# Side chain by side chain: a minibinder for a putative kinase

Our target was a putative kinase from Actinomycetes.

Target sequence: MFTGLPGTGKTTLARLTSAELGAANLRIDAIEAAMFRCGLDRPPFTVVGYAIAHEVAAASLRAGVHVVVDAVNAHPDARAGWVDLAATAGAELRIIEVEVTDPAEHRRRVEARKSDIEGLVVPTWAQVVALGYEPWDTARDGHRLLVRNDGLPAQAMAEVRRYLRVNEGPLREPREGVPS

Starting binder: MKRSLRRAVRKLLRRLGVEDAPLEEIAERLYERFREWYEFDEEEKLAFEFVAFILYGIGPVGSLLRDVDDEEVLEVTAELNPRKRERVEVRLR

Every structure and outcome here was computed, and none was measured at the bench.

## 1. I58F

We begin in a binder loop, where I58 rested against target T46. With I58F, computed binding stayed level with that of the starting design, our first reference. The ring kept T46 and reached target V47, Y50 and A78, so touching more of the target was not enough to help.

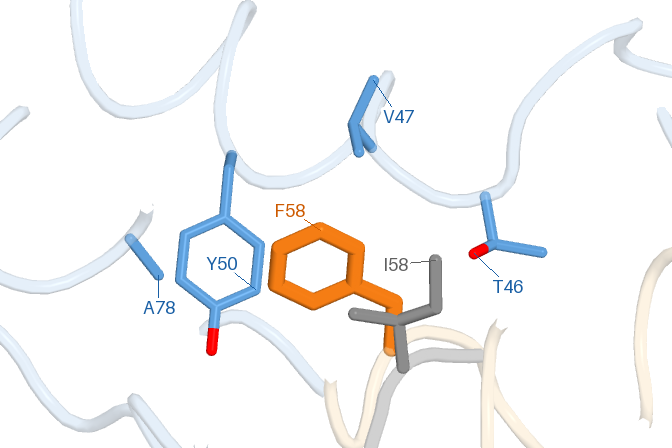
I58F beside target T46, V47, Y50 and A78, with the old side chain gray, the new one orange and target residues blue. Only one of the repeated predictions is pictured each time, with dashes for its possible hydrogen bonds; the description keeps to bonds found in a majority of the models.

## 2. P60M

Further along that loop, P60M replaced a proline lying against target E32 and F36. Computed binding went down. The variant could not be placed reliably, but proline's compact, rigid ring may have helped shape the loop.

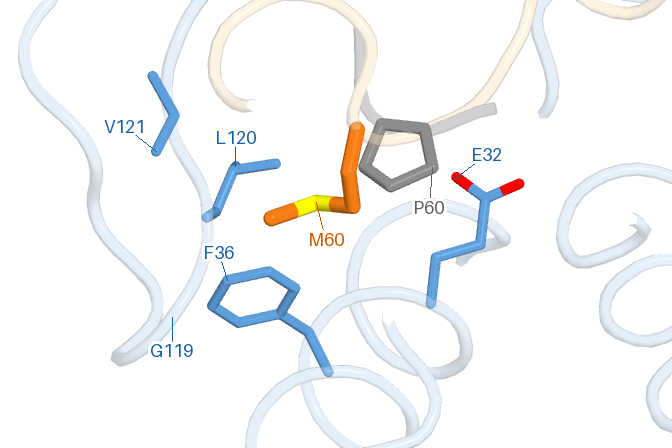
P60M with target E32, F36, G119, L120 and V121.

## 3. K84N/R87S

K84N/R87S changed the binder's fifth helix, where K84 hydrogen-bonded to the target backbone at V129, A130 and L131, while R87 had no lasting contact. Computed binding hardly moved. N84 only brushed target V129 and L131, and S87 stayed unengaged, suggesting that the lysine's bonds were dispensable in this pairing.

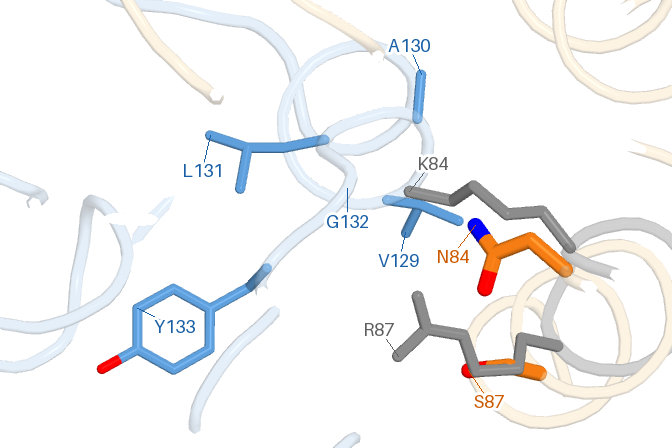
K84N/R87S with the target stretch from V129 to Y133.

## 4. W37L

In the binder's second helix, W37L shrank a tryptophan that leaned on target R42 and P43. The variant was expected to bind about as well as the reference. Leucine held no steady contact, and elsewhere binder R91 came near the similarly charged target R107. The contacts do not explain why this cost nothing evident.

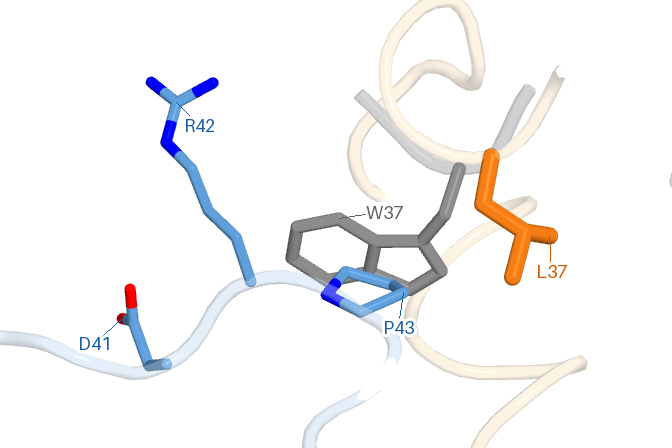
W37L with target D41, R42 and P43.

## 5. P22S

P22S altered a binder loop proline with no regular partner on the target. Computed binding was essentially unchanged. Serine found no partner either, and binder S63 lost its packing against target V121 without apparent penalty.

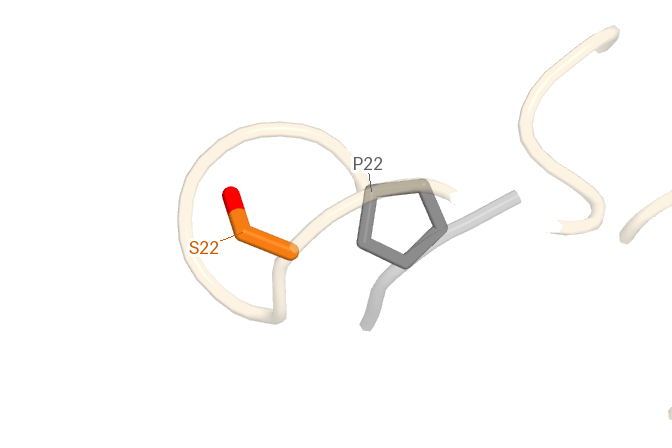
P22S, with no target residue near enough to draw.

## 6. V61N

V61N put a polar amide where the binder's loop valine had touched target Q127. Computed binding held steady. The pose shifted: N61 lay against target D41 and hydrogen-bonded to its backbone, while binder F53 gained a backbone bond to target G132. Perhaps the new contacts simply offset the old.

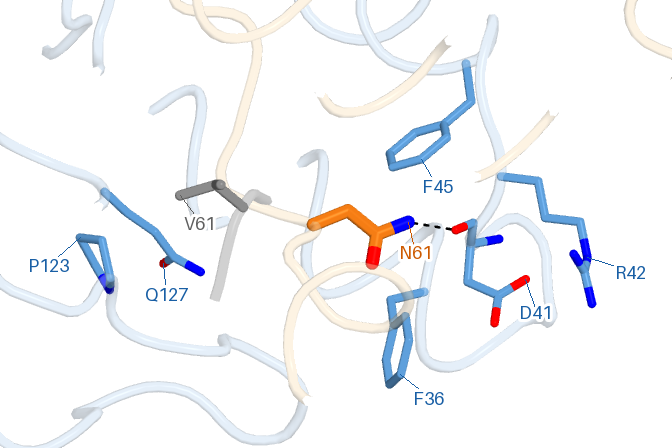
V61N with target F36, D41, R42, F45, P123 and Q127.

## 7. L74I

Now to the binder's fourth helix, where L74 sat against target A126 and V129. L74I, which merely moved a methyl group, was expected to be a weaker binder. No dependable pose emerged, but isoleucine branches closer to the backbone and may have suited both the helix and this nonpolar patch less well.

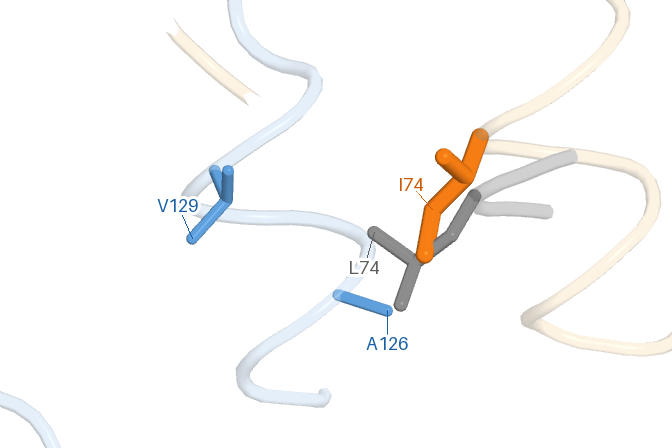
L74I with target A126 and V129.

## 8. G62M/T77F

G62M/T77F enlarged two binder residues: the loop glycine, which grazed target V121, V122, P123 and Q127, and the fourth-helix threonine, which met target A130. Computed binding fell, and the pose was uncertain. Crowding is plausible, though we cannot assign it to either edit alone.

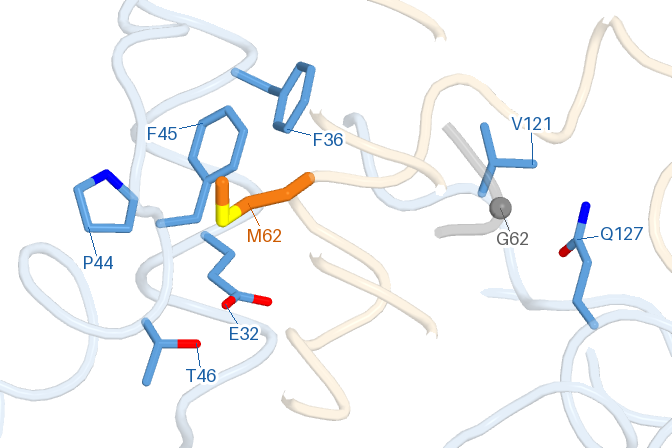
G62M, with the variant laid onto the reference pose, among target residues including E32, F36, V121 and Q127.

## 9. V73R

Also in the binder's fourth helix, V73R replaced a valine in light contact with target A126 and A130. The prediction was a weaker binder, with no trustworthy placement. A long, charged side chain may have been hard to accommodate beside those alanines. The starting design remained the reference.

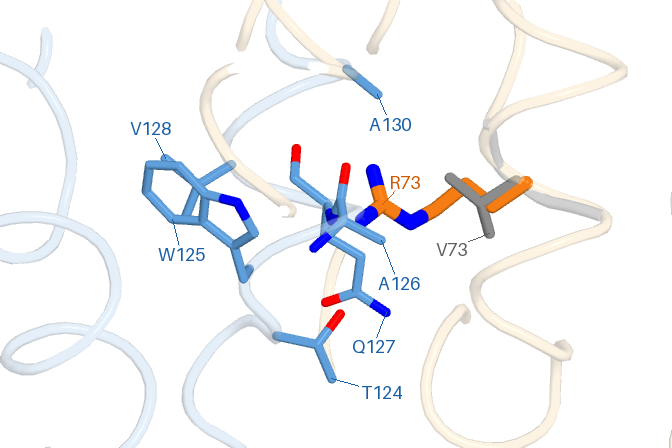
V73R laid onto the reference pose, with target T124 through V128 and A130.

## 10. L55Y

In the binder's third helix, L55Y changed a leucine that skimmed target H75 and G132. Computed binding went up, and this variant became the reference.

Tyrosine only skimmed the same residues. Elsewhere, binder F53 gained a backbone hydrogen bond to target G132, and binder P60 lost its packing against target E32. Tyrosine may have helped align the neighbouring backbone, but that bond had also appeared with V61N without a gain, so the explanation is incomplete.

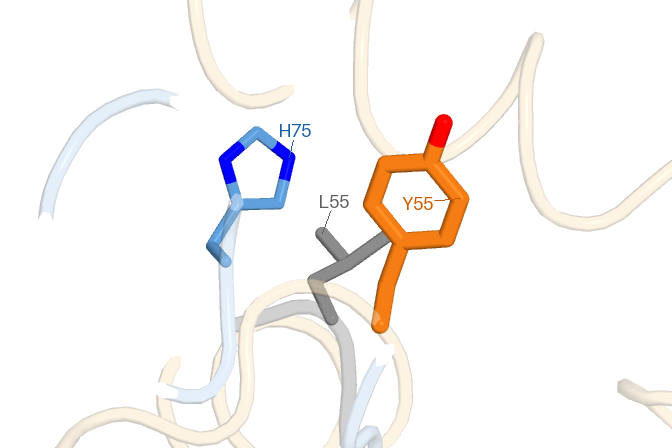
L55Y with target H75.

## 11. L65S/R91W

On top of L55Y came L65S/R91W. The binder's loop residue L65 had rested on target Q127, while R91, in its fifth helix, lay against target W125 and near target R107. Computed binding dropped sharply, and neither edit was kept. Without a reliable pose, we can only suspect lost packing at position 65, too much bulk at 91, or both.

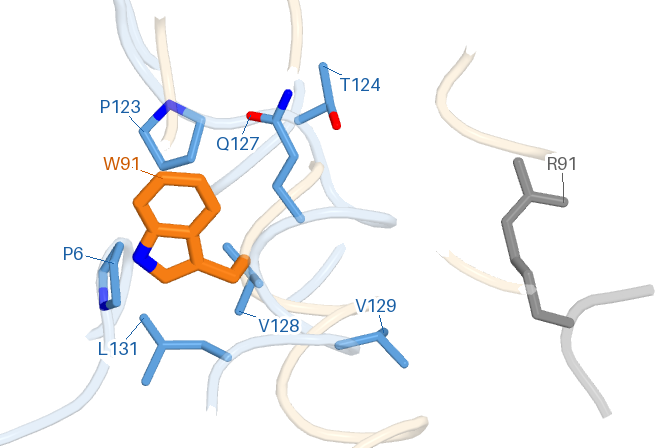
R91W, with the variant laid onto the reference pose, and target residues including P123, T124, Q127 and V129.

## 12. R91A

R91A trimmed that same binder arginine, the neighbour of target W125 and R107. This variant was expected to be a stronger binder, making L55Y/R91A the reference.

Alanine made only glancing contact with target R107, W125 and V129, and binder E42 gained a salt bridge to target R42. Relief of repulsion between two positive charges is a likely reason for the gain. A preference for a small side chain would also fit the preceding variant, though tryptophan was never tried alone.

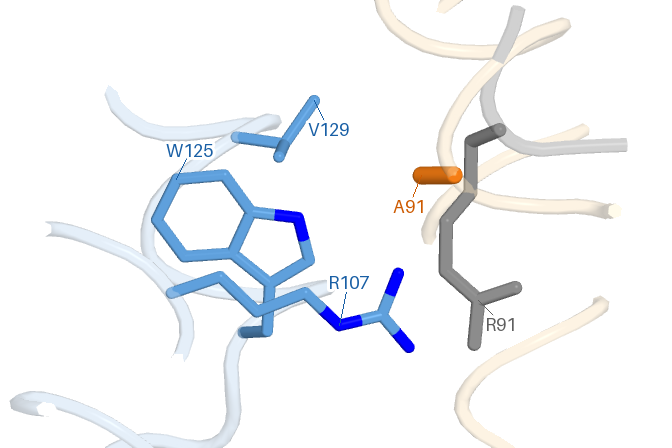
R91A with target R107, W125 and V129.

## 13. R66G

R66G removed a binder loop side chain that had no persistent target contact. Computed binding stayed about the same, and the reference stood. Glycine grazed target Q127, and binder A91 settled against target V129. The bridge from binder E42 to target R42 disappeared, hinting that it had not been the main benefit of R91A.

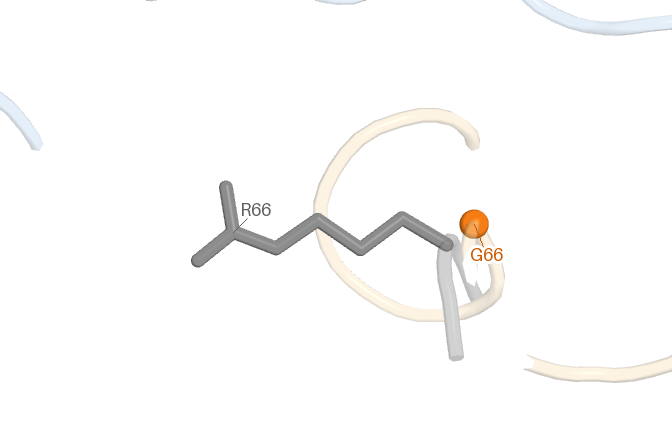
R66G, with no target residue within drawing distance.

## 14. F53A/G59F

F53A/G59F took a ring from the binder's third helix and added one to the following loop. F53 had covered target Q127, A130 and L131 and shared a backbone hydrogen bond with target G132; G59 had scarcely reached target E32. Computed binding rose, and both edits joined the reference.

A53 kept the backbone bond, while F59 lay against target P123 and Q127. The pose shifted, bringing binder L30 onto target F45 and binder F34 onto target P43 and T46. Binder V61 and L65 left target Q127, and binder E42 lost its salt bridge. Relocating the ring may have let the second helix seat better, but neither edit can take the credit alone.

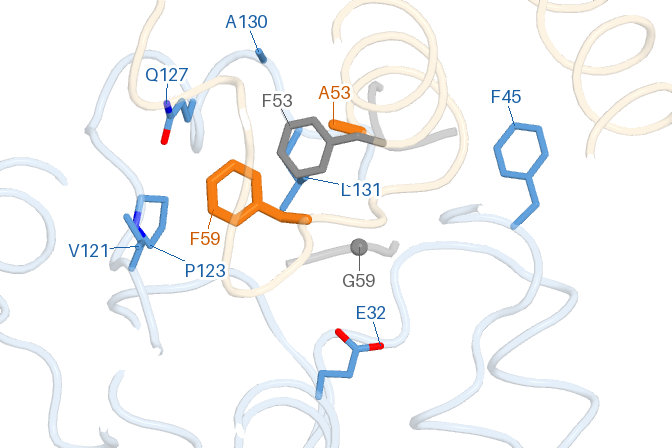
F53A/G59F with target E32, F45, V121, P123, Q127, A130 and L131.

## 15. D70F

In the binder's fourth helix, D70F replaced an aspartate that hydrogen-bonded to target T124 and nestled against both it and target A126. The result was expected to be a far weaker binder, so the reference stood. The pose was unresolved, but phenylalanine's side chain cannot make that bond and was probably too bulky for the site.

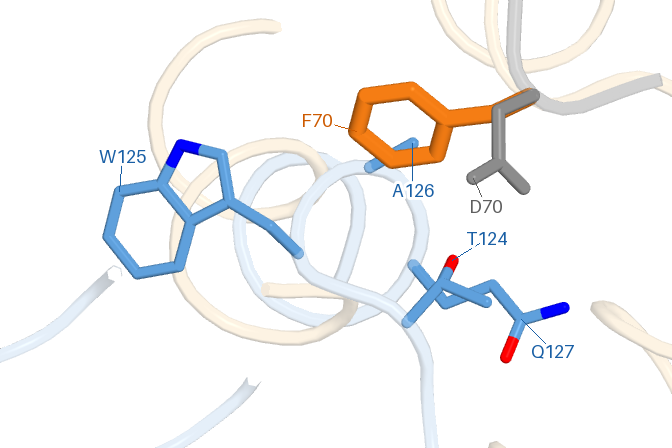
D70F laid onto the reference pose, with target T124, W125, A126 and Q127.

## What the predictions favored

The best design carried F53A/L55Y/G59F/R91A. It had a confidently modelled interface and was expected to be a far stronger binder than the start.

Final binder: MKRSLRRAVRKLLRRLGVEDAPLEEIAERLYERFREWYEFDEEEKLAFEFVAAIYYGIFPVGSLLRDVDDEEVLEVTAELNPRKRERVEVALR

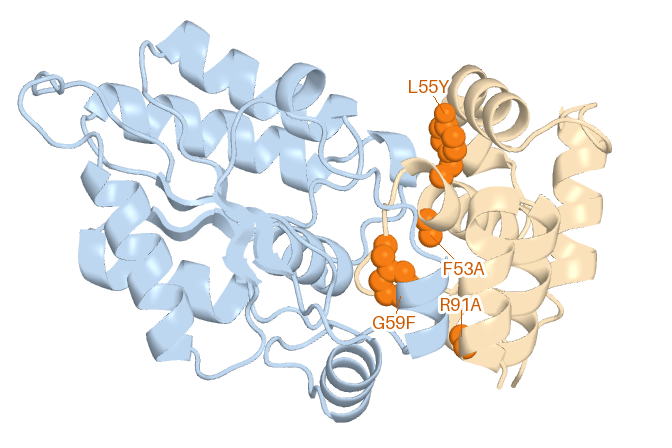
The final complex, with the target pale blue, the binder pale orange and the side chains changed by F53A/L55Y/G59F/R91A as orange spheres.

So what did this target want? The predictions favored aromatic and aliphatic side chains around the largely nonpolar target stretch from P43 to V47, supplied by binder L30, Y31, F34, W37, Y38, F48, A52, Y56 and I58. Target G132 took backbone hydrogen bonds from binder A53, I54 and G57. In that part of the binder, the favored choices were tyrosine at 55 and alanine at 53 paired with phenylalanine at 59, whose ring met target P123 and Q127.

Along target T124 to A130, the predictions favored keeping the binder's fourth helix as it was: a small hydrogen-bond acceptor at 70, valine over arginine at 73, and leucine over isoleucine at 74. At binder position 91, near target R107, they preferred something small and uncharged. Binder positions 22, 37, 58, 61, 66, 84 and 87 tolerated the edits tried, although all were tested before the last shift in pose.

As for what to avoid, the predictions argued against methionine in place of binder P60 and against the combined bulk of G62M/T77F. They argued most strongly against L65S/R91W and against an aromatic ring in place of binder D70.